Residue replacements in a minibinder against a Myxococcota peptidoglycan-binding protein

The starting design was a helical minibinder of 93 residues, modelled against a peptidoglycan-binding protein from Myxococcota, or possibly a single domain of it.

Starting design: MGRRIKREFREAYEEMVRKLNAGEDPLKTYLKFKRDVERLAEKFSENPKGLRLLKAIPQALEVIYNPYGPDLTVEDIIEIGRFHLDLVMQLPN

Target: MNSRSMLDALGYGTDRRELERFQRDYNRLPPKRLLPLTGRFDEATAQAIELAYESRELFKLARDGV

In silico complex, binder last:
Amino acid sequence: MNSRSMLDALGYGTDRRELERFQRDYNRLPPKRLLPLTGRFDEATAQAIELAYESRELFKLARDGV
Amino acid sequence: MGRRIKREFREAYEEMVRKLNAGEDPLKTYLKFKRDVERLAEKFSENPKGLRLLKAIPQALEVIYNPYGPDLTVEDIIEIGRFHLDLVMQLPN
């Protein structure tokens, strides 16, 4: 499964504004490994998308509220 | 029922922190905590919101700390556990 499909499954579009929104949401989570808020599909952001996707039930609860 | 989940989760978290601060093996201590949360999911399986969260947490803990993942410090592990405790504290009582 590629990063764009994972991002879609998490409820984000793939344009620059949506990638920036993902980066911002991810940066609120521990351990706080801050992504630059570039809206760009760099290697760090692709790794973050994969991690968020692998723990997507927890990620969504954290983002949207319990 | 959510009050019991909150209390028992906090107790498991505080045990993890005490063991880490006492210098016990971080991986073993982390895995014990994960196992404790799995047991809470079994114990409180009749609470739908509690169960969803208690099942999601061990999945996230496994993704975060594994043999092929990044090295985590004791401080990182404590922060990860605290984050999950804060989510549990959001459950209705």

The binder sat with its third and fourth helices against the target. From helix 3, Arg52 formed a salt bridge with target Glu57, while Ala56 and Ala60 lay against target Leu58. From helix 4, Asp76 paired with target Arg33, Ile80 and Phe83 covered the target loop from Leu29 to Pro31, and Leu87 met target Leu58, Ala62 and Val66. Binder Leu53, Gln90 and Leu91 also gathered around that valine.

All structures and outcomes here were computed rather than measured, so real binding may differ. Each design was made from, and compared with, the best one so far, called the working design.

1. The replacements p.Ile57Arg and p.Asp76Tyr made predicted binding far weaker. In the starting binder, Ile57 on helix 3 had only grazed target Leu58, while Asp76 had paired with target Arg33. The variant could not be placed reliably, so its contacts were unknown. Losing the salt bridge or bringing a charge near a nonpolar surface could each have been responsible.

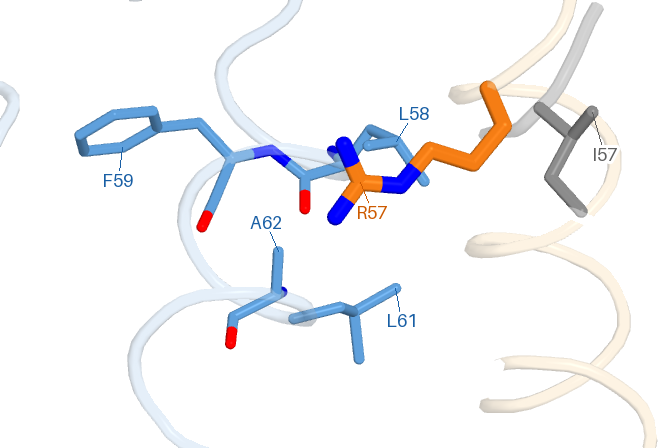
The p.Ile57Arg variant laid onto the earlier design's pose near target Leu58, Phe59, Leu61 and Ala62, with the old side chain gray, the new one orange and target residues blue. Here and below, any dashes link polar atoms that lie close in one sampled model; the description keeps to bonds found in a majority of the models.

2. With p.Ile80Val and p.Phe83Val, the design came out far behind in the prediction. On binder helix 4, Ile80 had rested on target Pro31, and Phe83 had spanned target Leu29, Pro30 and Ala62. No dependable pose emerged, perhaps because the smaller valines left this hydrophobic patch underfilled.

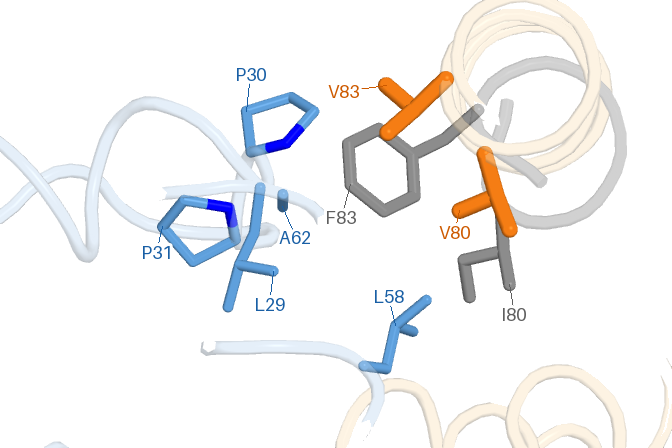
The replacements p.Ile80Val and p.Phe83Val beside target Leu29, Pro30, Pro31, Leu58 and Ala62.

3. The design carrying p.Phe83Leu and p.Leu91Gln underperformed heavily in silico, and its position on the target was uncertain. Leucine kept binder position 83 nonpolar but lacked the ring that had reached from target Leu29 to Ala62. Glutamine put a polar group where the binder's loop residue Leu91 had touched target Val66. Either change could have mattered.

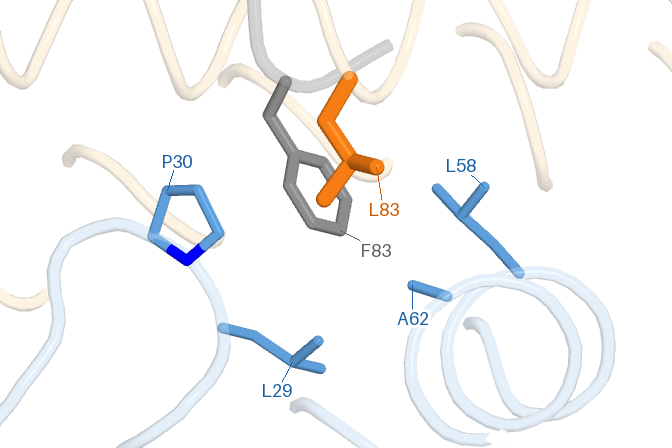
The p.Phe83Leu site with target Leu29, Pro30, Leu58 and Ala62.

4. Introducing p.Leu53Tyr and p.Ala56Val into helix 3 left predicted binding much weaker. Binder Leu53 had contacted target Val66, and binder Ala56 had fitted against target Glu57 and Leu58. Both replacements added bulk and may have crowded the helix away from the target, although there was no trustworthy pose to confirm this.

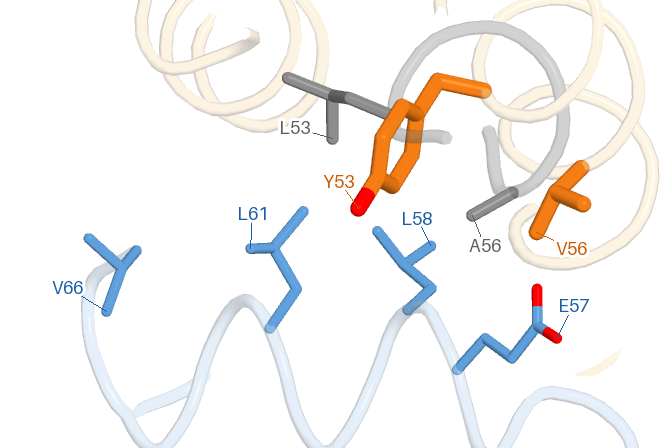
Target Glu57, Leu58, Leu61 and Val66 around p.Leu53Tyr and p.Ala56Val.

5. The pair p.Asp76Glu and p.Gln90Lys came out ahead in the prediction and gave the new working design. On binder helix 4, Glu76 kept the salt bridge with target Arg33 and also met target Pro31, plausibly through its extra methylene. Binder Lys90 stayed against target Val66 but lost the glutamine's hydrogen bond to that residue's backbone. The longer acid offered the readier explanation, though neither replacement was tested alone.

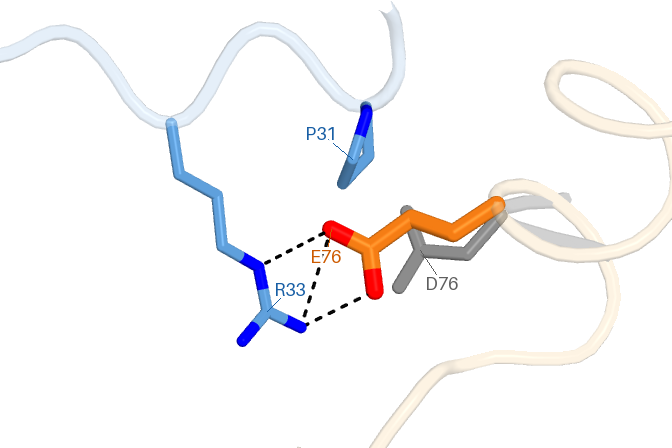
The replacement p.Asp76Glu next to target Pro31 and Arg33.

6. Predicted binding with p.Lys49Arg and p.Pro70Gln was stronger, and both were carried forward. Neither lysine nor arginine at position 49 of binder helix 3 held a steady contact here. In the binder loop, Gln70 gave up the proline's faint touch on target Arg33, while nearby Leu72 newly settled on target Pro31. Removing a rigid proline may have let the loop adjust.

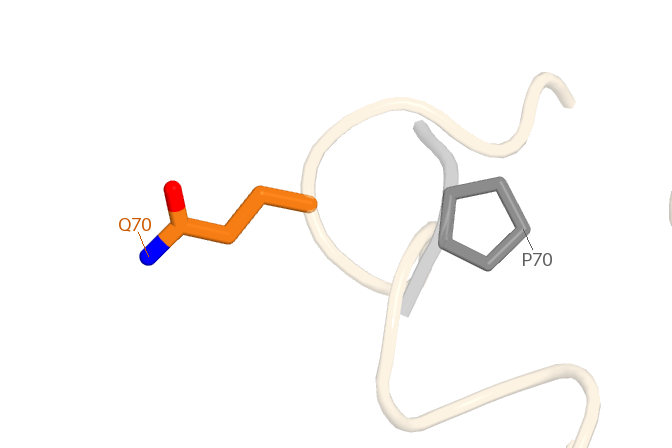
The p.Pro70Gln site, with the old binder laid onto the new pose and no target residue close enough to draw.

7. Combining p.Glu79Met with p.Phe83Lys put the design far behind in the prediction. Binder Glu79 had lain against target Pro30, which also supported the binder's Phe83 ring. The variant had no reliable placement. Burying a charged lysine between target Leu29 and Ala62 would probably be costly, but the methionine's share could not be separated.

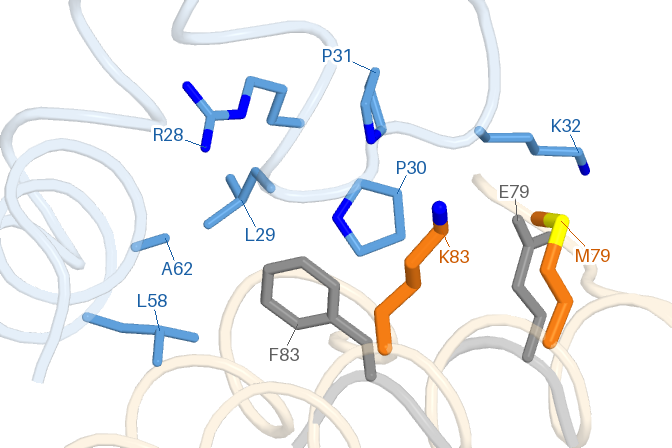
The replacements p.Glu79Met and p.Phe83Lys with target Arg28 through Lys32, Leu58 and Ala62.

8. A design with p.Arg4Glu and p.Pro67Lys outperformed the working design in silico and took its place. Position 4, on binder helix 1, had no lasting target contact before or after. Binder Lys67 lay against target Leu51 as the proline had, so these contacts did not explain the gain. Proline lacks a backbone amide hydrogen, and replacing it may have steadied helix 3.

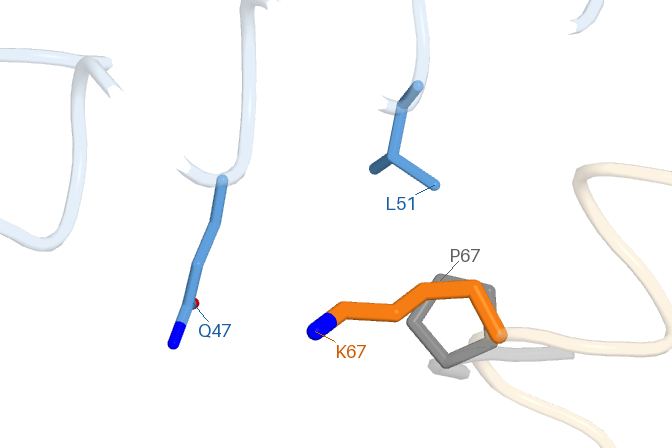
The replacement p.Pro67Lys beside target Gln47 and Leu51.

9. After p.Arg49Gln and p.Leu91Glu, predicted binding was weaker. In the working design, binder Arg49 had by now formed a hydrogen bond to the backbone of target Val66, which Gln49 lacked. Binder Glu91 still touched that valine, but binder Leu53 and Lys90 left it, and binder Leu87 left target Leu58. A new salt bridge from binder Glu79 to target Lys32 apparently did not offset this loosening.

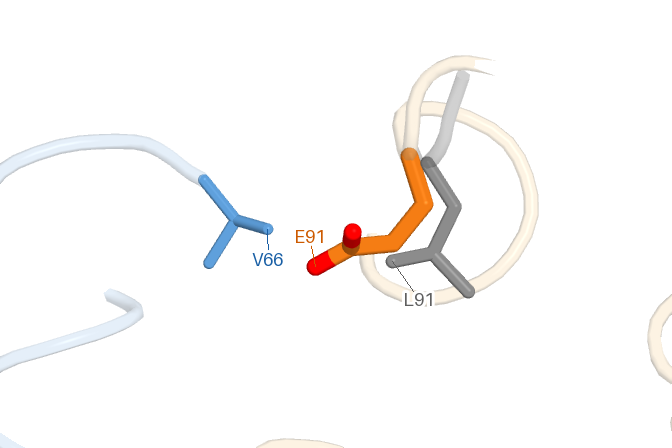
Target Val66 alongside p.Leu91Glu.

10. The helix 3 replacements p.Arg52Lys and p.Leu53His underperformed by a wide margin in silico. Despite keeping its charge, binder Lys52 lost the salt bridge with target Glu57 and the contact with target Leu61. Binder His53 met Leu61 instead of target Val66. Packing also thinned at binder Ala56, Ile80 and Leu87, and these losses seemed to outweigh a new hydrogen bond from binder Tyr68 to target Tyr26.

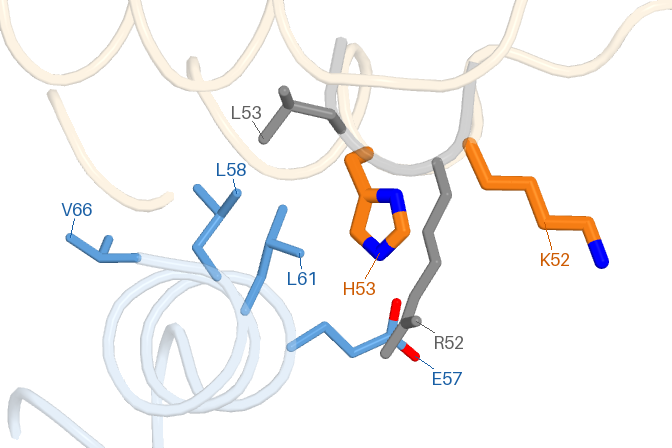
The replacements p.Arg52Lys and p.Leu53His near target Glu57, Leu58, Leu61 and Val66.

11. With p.Ile80Glu and p.His84Asp in helix 4, predicted binding became far weaker. Binder Ile80 had covered target Pro30 and Pro31, and binder His84 had leaned on target Leu58. The acids only brushed these residues, and binder Leu72 came away from target Pro31. This nonpolar surface probably offered carboxylates little in return for shedding water.

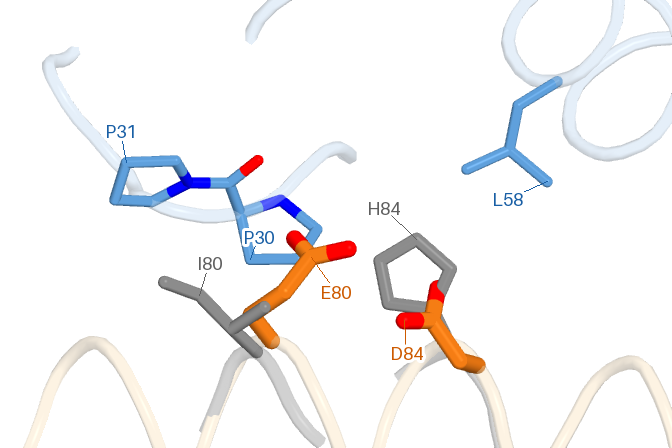
Target Pro30, Pro31 and Leu58 with p.Ile80Glu and p.His84Asp.

12. The combination of p.Arg49Ser and p.Ile80Phe finished far behind in the prediction. The short binder Ser49 made no hydrogen bond to target Val66, while binder Phe80 still covered target Pro30 and Pro31. Elsewhere on the binder, Ile64 gained target Pro31 and Tyr68 gained target Leu51, but Leu72 lost target Pro31 and Leu87 lost target Leu58. The larger ring may have disturbed its neighbours' fit.

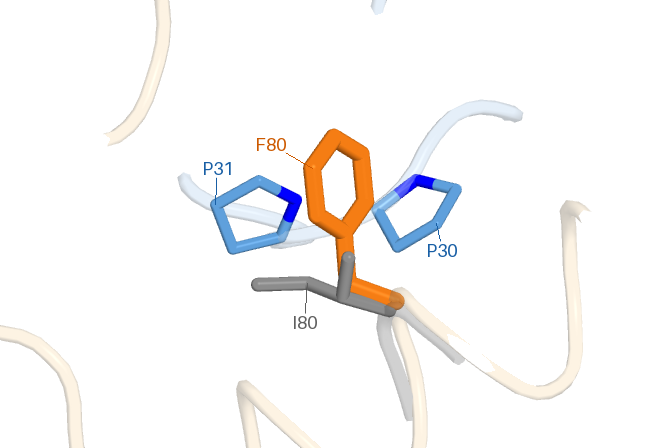
The replacement p.Ile80Phe by target Pro30 and Pro31.

13. Predicted binding for p.Leu87Tyr with p.Leu91Val was much weaker, and no convincing pose was found. Binder Leu87 had nestled among target Leu58, Ala62 and Val66, with binder Leu91 also on that valine. Tyrosine may have been too large or polar for the former site, and valine too short for the latter.

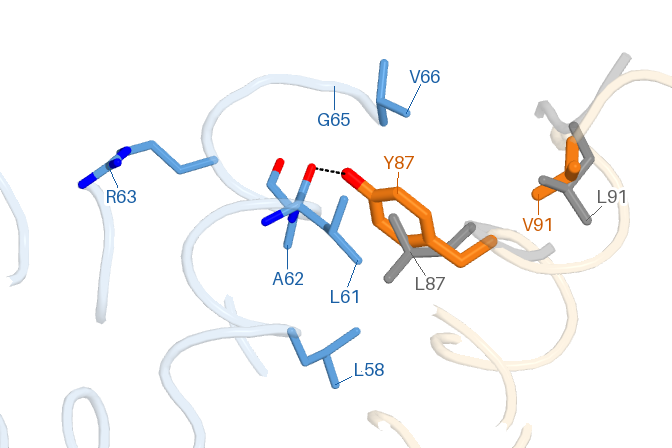
The replacements p.Leu87Tyr and p.Leu91Val amid target residues including Leu58, Ala62 and Val66.

14. The design with p.Lys67Met and p.Lys90Ser underperformed in silico. Binder Met67 preserved the contact with target Leu51, but binder Ser90 scarcely reached target Val66. Binder Tyr68 gained a hydrogen bond to target Tyr26 and packing against target Leu51. Those additions may have counted for less than the lost reach at position 90 or the removal of the positive charges.

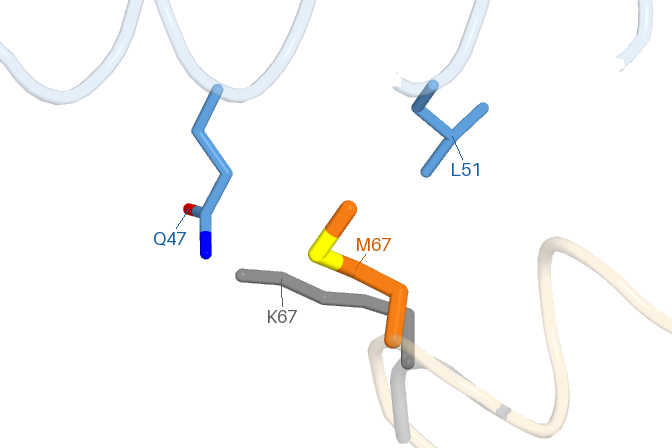
The p.Lys67Met site with target Gln47 and Leu51.

15. Together, p.Leu72Asp and p.Glu76Gln made predicted binding far weaker. Both original binder residues had touched target Pro31, and Glu76 had paired with target Arg33. Neither new residue held a contact. The binder shifted, separating its Val63, Glu79 and Lys90 from target Ser55, Pro30 and Val66, respectively. The original pair therefore seemed to help anchor the whole pose.

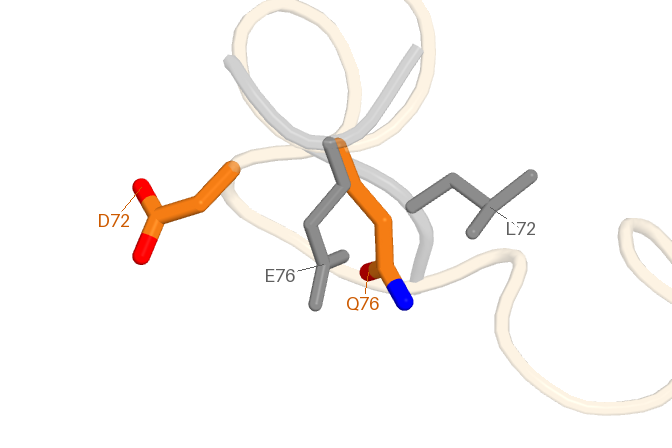
The replacements p.Leu72Asp and p.Glu76Gln, with the old binder laid onto the new pose and no target residue near enough to draw.

16. Bearing p.Asp71Pro and p.Phe83Tyr, the design came out a long way behind in the prediction. Binder Tyr83 kept target Leu29 and Pro30 but lost target Ala62. In the binder loop, Pro71 lacked the aspartate's slight contact with target Arg33, and Leu72 slipped off target Pro31. An added hydroxyl in a nonpolar site and a stiffened loop were both plausible causes.

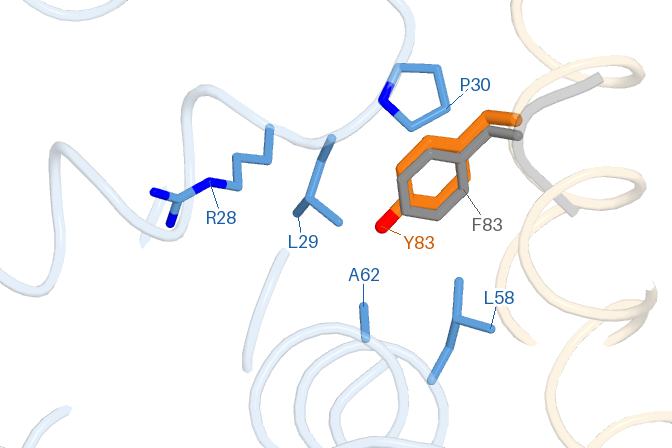
The replacement p.Phe83Tyr among target Arg28, Leu29, Pro30, Leu58 and Ala62.

17. The replacements p.Ala56Leu and p.Tyr68Pro severely underperformed in silico. Binder Leu56 retained target Glu57 but not Leu58, and binder Pro68 lost the tyrosine's contacts with target Pro31 and Arg33. Binder Leu53 and Leu87 lost packing too. Extra bulk at position 56 may have propped the interface open, while proline could have distorted helix 3.

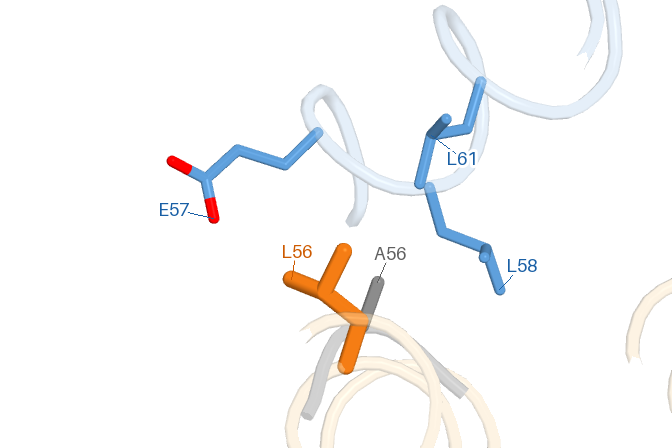
Target Glu57, Leu58 and Leu61 around p.Ala56Leu.

18. With p.Leu87Asn and p.Lys90Tyr, predicted binding was much weaker. Where binder Leu87 had engaged target Leu58, Ala62 and Val66, the polar Asn87 merely skimmed the valine. Binder Tyr90 did not keep the lysine's contact with target Val66, and binder Leu91 lost it as well. This end of helix 4 appeared to have lost its hydrophobic hold.

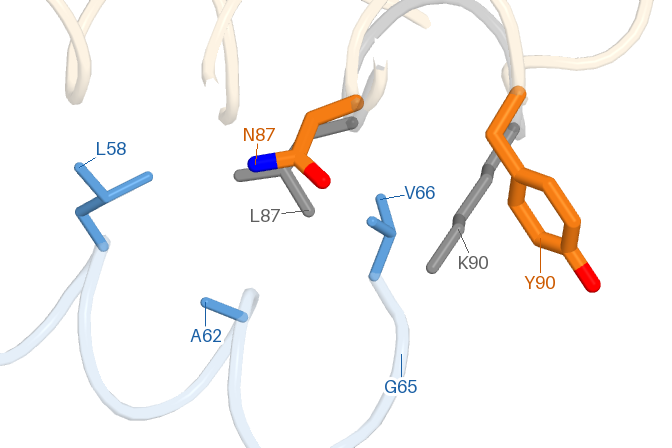
The replacements p.Leu87Asn and p.Lys90Tyr near target Leu58, Ala62, Gly65 and Val66.

The best overall was design 8, which carried p.Arg4Glu, p.Lys49Arg, p.Pro67Lys, p.Pro70Gln, p.Asp76Glu and p.Gln90Lys. It came out far ahead of the starting design in the prediction, and its interface was modelled with confidence.

Final design: MGREIKREFREAYEEMVRKLNAGEDPLKTYLKFKRDVERLAEKFSENPRGLRLLKAIPQALEVIYNKYGQDLTVEEIIEIGRFHLDLVMKLPN

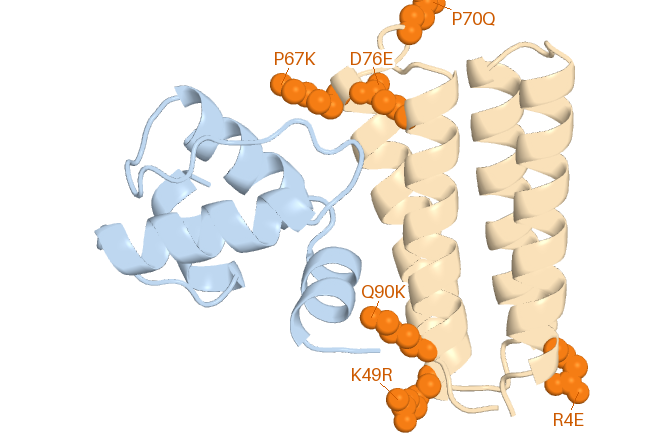
The whole final complex, with the target pale blue, the binder pale orange and side chains that differ from the start as orange spheres.

Against this target, the predictions favored closely fitted nonpolar side chains over its Leu29 to Pro31 loop and its Leu58, Ala62 and Val66. On the binder, that meant phenylalanine at 83, isoleucine at 80, leucines at 53, 72, 87 and 91, and a small alanine at 56, with the rings of Tyr68 and His84 adding cover. Around this core they favored long, charged binder residues: Glu76 for target Arg33, Arg52 for target Glu57, Arg49 for the backbone of target Val66, and Lys90 lying against that valine.

The predictions disfavored designs with charged, polar or resized side chains in the core, extra bulk at binder position 56, or proline around the end of helix 3 and the following loop. Because replacements always came in pairs, each single-position preference remained an inference. The best supported was binder Phe83, since every design that replaced it fell far behind in silico.